# Nanobody variants against UPF0102 protein A2X54_00685

The target is the bacterial UPF0102 protein A2X54_00685.

Target sequence: MKQVGSKGEDLAAEFLKDNGYRIIARNYKTPIGELDIIAKDGEILVFIEVKTRSSNAYGYPFEAVGSRKKHKLKNLALLYLKNQKKNCAVRFDVISINLNGTKNEIEHIKDAFEV

Starting nanobody, numbered sequentially along the chain: QVQLVETGGGLVQPGGSLRLSCTASGFAVNLLDMRWVRQAPGKGLEWLSGIKANSDTTTYADSVKGRFTISRDNAKNTLYLQMNSLQPDDTAVYFCAAFEVLDPNNPGRYRYSDYWGQGTQVTVSS

The predicted pose of the binder on its target:
Amino acid sequence: MKQVGSKGEDLAAEFLKDNGYRIIARNYKTPIGELDIIAKDGEILVFIEVKTRSSNAYGYPFEAVGSRKKHKLKNLALLYLKNQKKNCAVRFDVISINLNGTKNEIEHIKDAFEV
Amino acid sequence: QVQLVETGGGLVQPGGSLRLSCTASGFAVNLLDMRWVRQAPGKGLEWLSGIKANSDTTTYADSVKGRFTISRDNAKNTLYLQMNSLQPDDTAVYFCAAFEVLDPNNPGRYRYSDYWGQGTQVTVSS
Repeated sequence: MKQVGSKGEDLAAEFLKDNGYRIIARNYKTPIGELDIIAKDGEILVFIEVKTRSSNAYGYPFEAVGSRKKHKLKNLALLYLKNQKKNCAVRFDVISINLNGTKNEIEHIKDAFEV
Repeated sequence: QVQLVETGGGLVQPGGSLRLSCTASGFAVNLLDMRWVRQAPGKGLEWLSGIKANSDTTTYADSVKGRFTISRDNAKNTLYLQMNSLQPDDTAVYFCAAFEVLDPNNPGRYRYSDYWGQGTQVTVSS
């Protein structure tokens, strides 16, 4: 059985596909880190950070991405764009998932921080 | 309380057909976005097909397009997946799932309840 984070990324990818996104890559590794999901929303290239928890605790807190992580994600995206020689609009999203048996909660924050 | 129960799985020979059923309670099947997802042994989740709330709009993964058909019967409150031309690599647990929008008036921040059934086993084998 996969760890909680791997199941969350599967659900996020499945959610994105059901909402019309095209998945370009998952777990895209670079020397400076990893991008969880890269997808297309129409013509927009979207970098998605996936946050997953498995808890019977209260609600679904939106897990904010800290300043250091935002900087890292921006650098990873720039490296990806350079390597692919792409010149397109980009967006950063966060998908937060709370796993709870047969009822999960999903929060999708589009354009979660400025690029 | 939303519940989803899949039935219709079983053992079938290659080239065969099955129809899966997903009976819903706690909501009408035409009011939520619904889909079928499978998980092969040792693999991750694979989205197969979706049907939009209040619409006849259906979508399919390339791996099943032309072979699988999603549909629903509002009178029986049931979602279906007709699976034709089954092959051994279609062997998996098949799940029915539904998204319920929780807060449609919060642009840029979208929240959903994501309901799943327990799944039904499909085995394609000689």

All structures, and all judgments of whether a mutation strengthens, weakens or preserves binding, are computed rather than measured.

## 1. Asp114→Leu

What happens when Asp114, in the binder's CDR3, becomes leucine?

The mutation is predicted to be very harmful. Asp114 forms a backbone hydrogen bond with target Asn104 and rests against that residue and Ile106, whereas the variant cannot be placed reliably on the target. Leucine removes a negative charge close to target Glu14, but losing the small polar side chain apparently costs more.

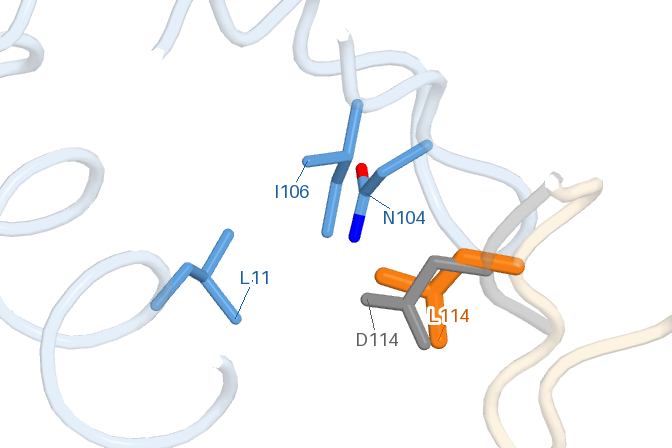
Asp114→Leu overlaid on the earlier pose, with the old side chain gray, the new one orange, and target Leu11, Asn104 and Ile106 blue. These views use one predicted model apiece and draw its polar contacts as dashes; the text goes by what most predictions agree on, which may be fewer bonds.

## 2. Arg111→Asn

How does asparagine fare in place of CDR3 Arg111?

It is predicted to weaken binding greatly. Arg111 lies against Glu107 on a target strand, and with asparagine no convincing binding mode emerges. A short, neutral side chain may lack the reach and charge that suit this acidic neighbor.

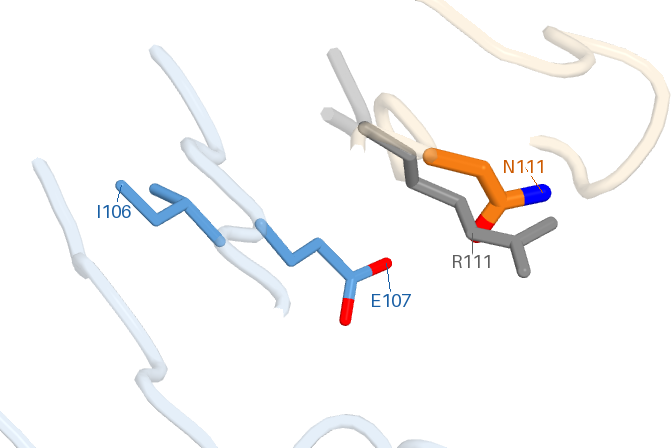
Arg111→Asn overlaid on the earlier pose, with target Ile106 and Glu107.

## 3. Leu102→Asp

What follows from turning CDR3 Leu102 into aspartate?

This is computed to be strongly unfavorable, so the starting design remains the running best. Leu102 only grazes target Glu105, yet the variant has no dependable pose. The new carboxylate could repel Glu105, or leucine may help shape the binder's loop.

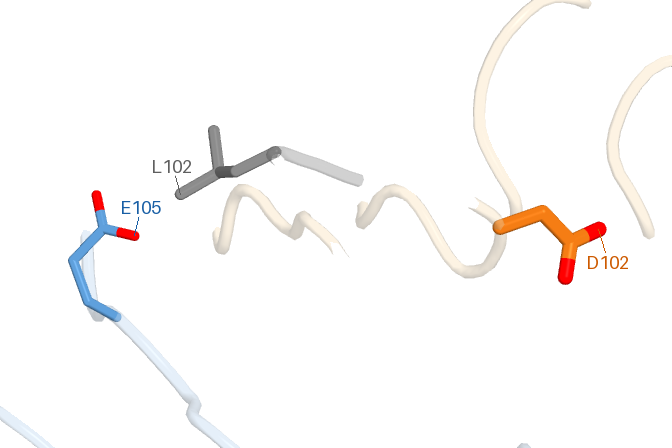
Leu102→Asp overlaid on the earlier pose, with target Glu105.

## 4. Phe99→Tyr

What does adding a hydroxyl to CDR3 Phe99 do?

Phe99→Tyr is predicted to strengthen binding, and the variant becomes the running best. The ring keeps its contacts with target Phe15, Asp18 and Ile106, and tyrosine adds a hydrogen bond to Glu14 on the target helix.

Elsewhere, binder Lys52 gains a hydrogen bond to the backbone of target Asp18. Binder Asp114 gains one to target Asn104 and is no longer close to the like charge of Glu14. The benefit plausibly comes from adding polar interactions while preserving the ring's fit.

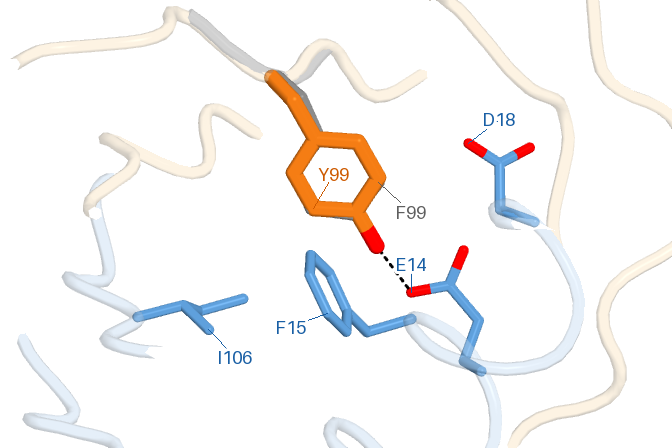
Phe99→Tyr, with target Glu14, Phe15, Asp18 and Ile106.

## 5. Arg111→Leu

With Tyr99 carried forward, what is the effect of leucine at binder position 111?

The predicted effect is very harmful. Where arginine lay against target Glu107, there is now no trustworthy model of the complex. Leucine offers hydrocarbon surface, as arginine's stem does, so nonpolar contact alone seems insufficient here.

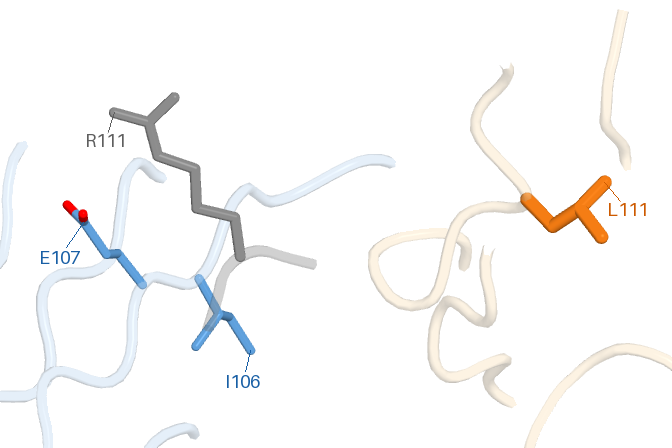
Arg111→Leu overlaid on the earlier pose, with target Ile106 and Glu107.

## 6. Tyr99→Gly

How does the running best respond to glycine at CDR3 position 99?

Binding is predicted to weaken sharply, and the variant's placement becomes uncertain. Glycine has neither the hydroxyl that bonds to target Glu14 nor the ring that meets Phe15, Asp18 and Ile106. It probably leaves a gap where the target's helix and strand come together.

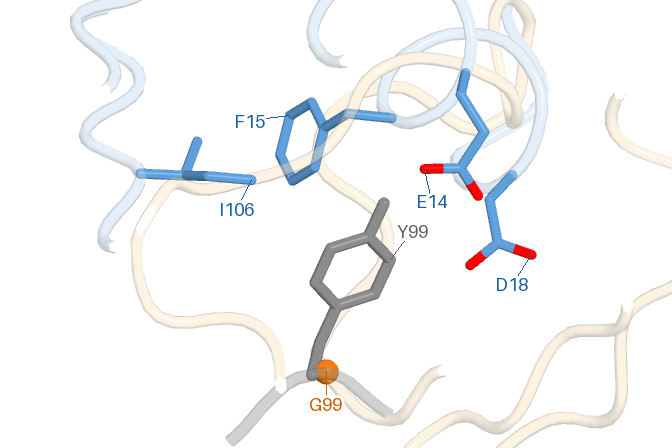
Tyr99→Gly overlaid on the earlier pose, with target Glu14, Phe15, Asp18 and Ile106.

## 7. Tyr115→Trp

What comes of exchanging CDR3 Tyr115 for tryptophan?

The exchange is predicted to be harmless, with no clear gain, and Tyr115 stays. Both rings lean on target Lys103. Either seems to provide enough surface for the lysine, and the larger one finds no new partner.

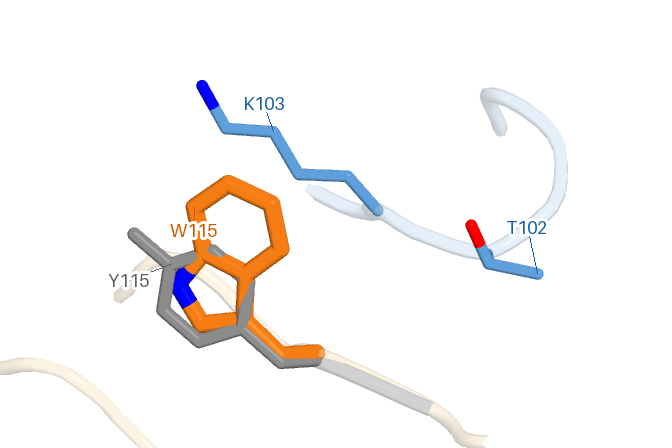
Tyr115→Trp, with target Thr102 and Lys103.

## 8. Arg35→Asn

In the binder's CDR1, what happens if Arg35 becomes asparagine?

The result is computed to be highly unfavorable. Arg35 forms a salt bridge with target Glu14 and also contacts Asp18, one helical turn away. The variant finds no reliable pose, probably because asparagine is short and cannot complement this acidic patch with a positive charge.

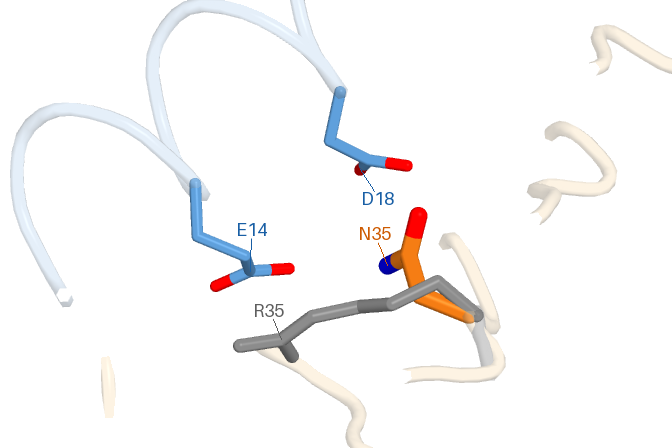
Arg35→Asn overlaid on the earlier pose, with target Glu14 and Asp18.

## 9. Ser113→Leu

How does leucine compare with serine at CDR3 position 113?

Leucine is predicted to be helpful, and it joins Tyr99 in the running best. Serine only brushes target Lys103 and Asn104, whereas leucine settles against Lys103. Lysine has a long hydrocarbon stem beneath its charged tip, which may explain why a nonpolar neighbor suits it. The variant comes out ahead even though binder Lys52 loses its hydrogen bond to the backbone of target Asp18.

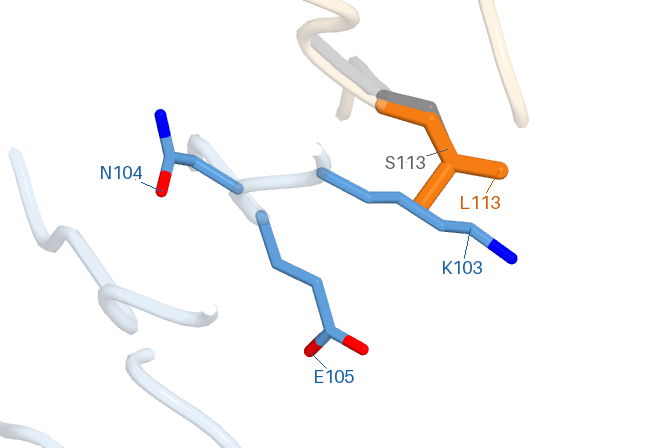
Ser113→Leu, with target Lys103, Asn104 and Glu105.

## 10. Arg109→Tyr

What is the outcome of replacing CDR3 Arg109 with tyrosine?

The mutation is predicted to weaken binding and is not kept. Arg109 forms a salt bridge with target Glu107. Tyrosine makes a hydrogen bond to it instead and lies against both Glu107 and Ile109, while binder Arg111 trades its close packing with Glu107 for a salt bridge. These replacements apparently fall short of having two arginines share the glutamate.

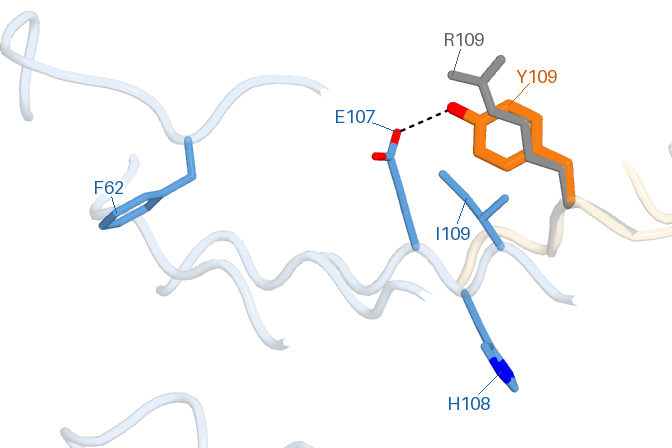
Arg109→Tyr, with target Phe62, Glu107, His108 and Ile109.

## 11. Arg111→Trp

What does tryptophan do in place of binder Arg111?

It is computed to be very unfavorable. Arginine's contact with target Glu107 disappears, tryptophan finds no consistent partner, and the binder moves on the target. Framework Trp47 no longer rests against target Glu14 and Asp18, and binder Tyr99 loses its hydrogen bond to Glu14. The bulky, neutral ring may be hard to accommodate in the original arrangement.

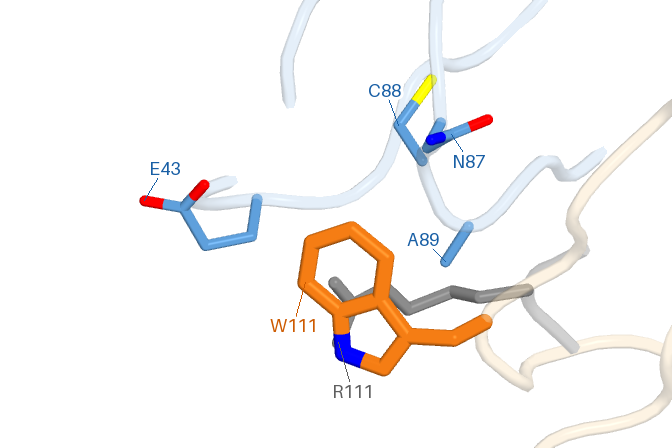
Arg111→Trp, with the old binder overlaid on the new pose beside target Glu43, Asn87, Cys88 and Ala89.

## 12. Arg111→Val

What happens with valine at the same position?

Valine is predicted to be harmful, though less severely than the other replacements, and Arg111 stays. It keeps contact with target Glu107 and also touches target Tyr60, while binder Leu113 gains contact with target Glu105.

Valine's β-branched shape favors an extended backbone, which might soften the loss. Asparagine, leucine, tryptophan and valine all lack arginine's positive charge, suggesting that charge matters beside these glutamates.

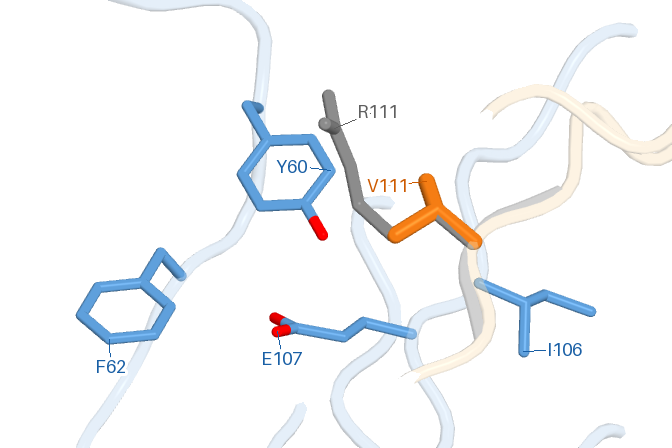
Arg111→Val, with target Tyr60, Phe62, Ile106 and Glu107.

## 13. Tyr99→Gly

How does Tyr99→Gly fare in a binder that carries Leu113?

It is again predicted to be very harmful. In the running best, Tyr99 hydrogen-bonds to target Glu14 and sits against Phe15 and Asp18. Without that side chain the binding mode is unresolved, so the contact supplied by Leu113 does not appear to make the ring dispensable.

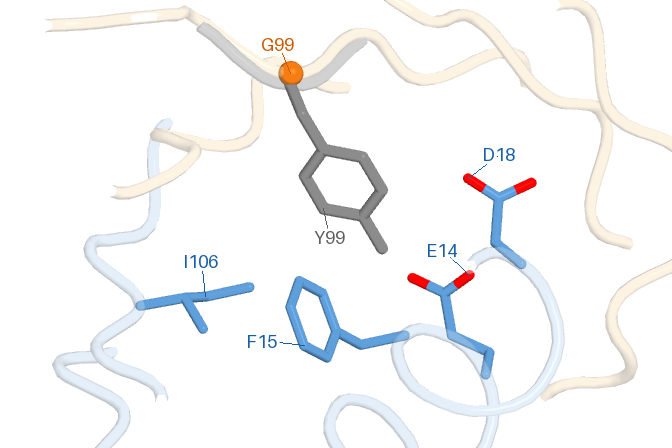
Tyr99→Gly overlaid on the earlier pose, with target Glu14, Phe15, Asp18 and Ile106.

## 14. Tyr110→Thr

What changes when CDR3 Tyr110 becomes threonine?

The mutation is computed to be roughly neutral, and the running best keeps tyrosine. Threonine gives up the contact with target Lys110 but preserves the backbone hydrogen bond with target His108. This suggests that the main chain matters more than the ring here.

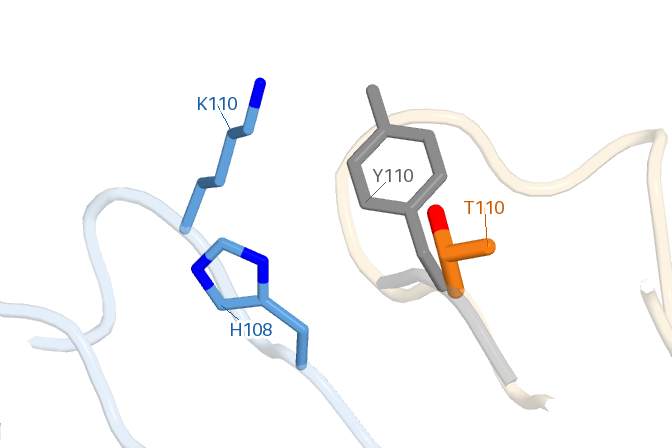
Tyr110→Thr, with target His108 and Lys110.

## 15. Arg35→Met

How does methionine perform in place of CDR1 Arg35?

It is predicted to weaken binding greatly, and no well-defined complex emerges. Methionine is long and flexible but cannot reproduce the salt bridge with target Glu14. Together with the asparagine result, this points to arginine's charged tip as the feature that suits Glu14 and Asp18.

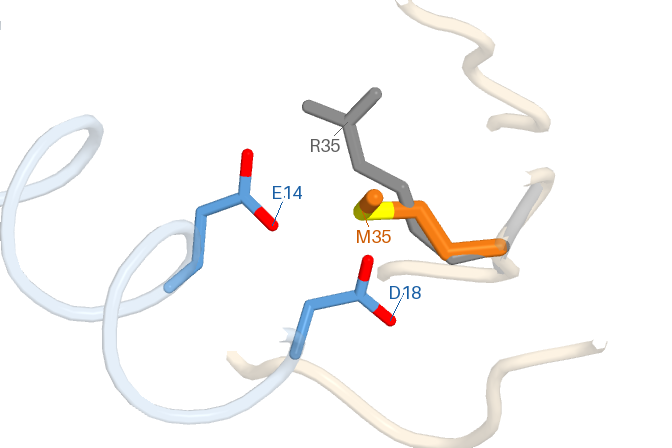
Arg35→Met overlaid on the earlier pose, with target Glu14 and Asp18.

## 16. Gly108→Asn

What is the effect of asparagine in place of CDR3 Gly108?

Predicted binding is essentially unchanged, and glycine stays. The backbone hydrogen bond with target Lys110 persists, consistent with an interaction that needs no particular side chain. Binder Arg111 gains a salt bridge with target Glu105, but this brings no clear overall benefit.

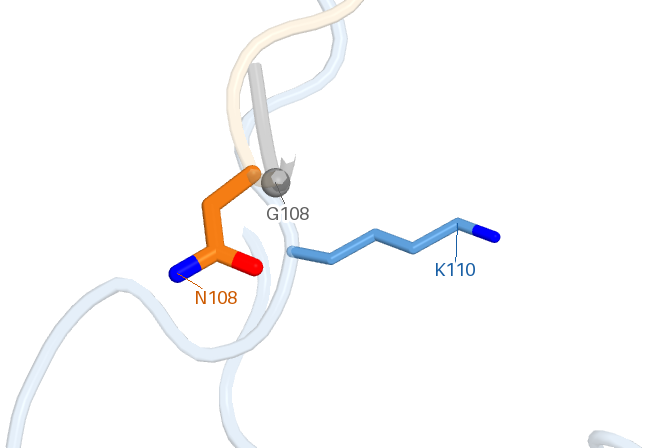
Gly108→Asn, with target Lys110.

## 17. Tyr110→Pro

What results from putting proline at binder position 110?

Proline is computed to be strongly unfavorable and is not kept. A backbone hydrogen bond with target His108 survives, but the contact with Lys110 goes. Farther away, target Glu14 loses its salt bridge with binder Arg35 and its hydrogen bond with Tyr99, and binder Trp47 no longer packs against target Asp18.

Threonine also loses the Lys110 contact and is tolerated, so the likelier cause is proline's constrained backbone, which may disturb how the whole binder sits.

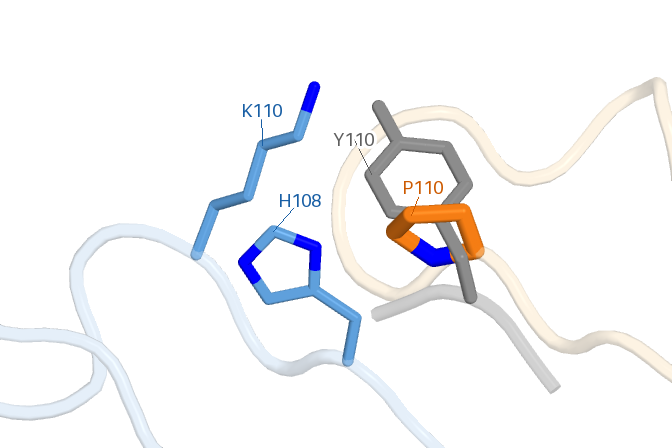
Tyr110→Pro, with target His108 and Lys110.

## The overall best design

The best design carries Phe99→Tyr and Ser113→Leu. It is predicted to bind far better than the starting nanobody, and its interface is modelled with confidence.

Final sequence: QVQLVETGGGLVQPGGSLRLSCTASGFAVNLLDMRWVRQAPGKGLEWLSGIKANSDTTTYADSVKGRFTISRDNAKNTLYLQMNSLQPDDTAVYFCAAYEVLDPNNPGRYRYLDYWGQGTQVTVSS

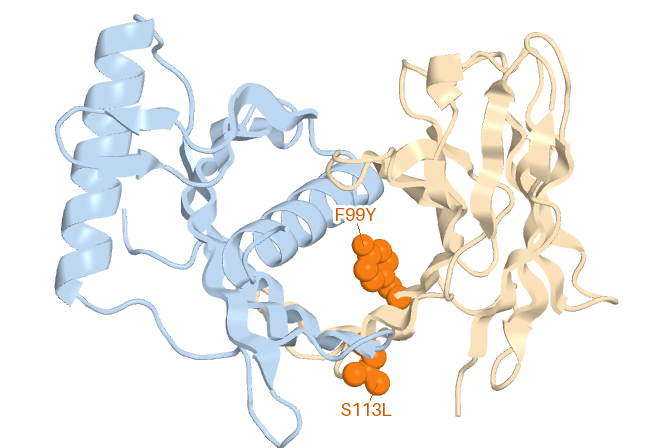
The final complex, with the target pale blue, the binder pale orange, and the side chains from Phe99→Tyr and Ser113→Leu as orange spheres.

## What this target wants from a binder

At the target helix, the predictions favor a binder that complements Glu14 and Asp18. Arginine at position 35 supplies positive charge, and tyrosine at 99 combines a ring against target Phe15 with a hydrogen bond to Glu14. Framework Val37, Leu45, Trp47 and Trp116 also cover this helix, although no variant tests them.

Along the target stretch from Thr102 to Lys110, the models favor backbone pairing through binder positions 108, 110, 112, 114 and 116. The preferred side chains are arginines at 109 and 111 beside target Glu107, leucine at 113 against target Lys103, and aspartate at 114 beside target Asn104. There is some latitude, since the binder tolerates asparagine at 108, threonine at 110 and tryptophan at 115.

The predictions argue against uncharged replacements for binder Arg35, Arg109 or Arg111, and against removing the ring at 99. They also disfavor aspartate at 102, leucine at 114 and proline at 110 within the paired backbone.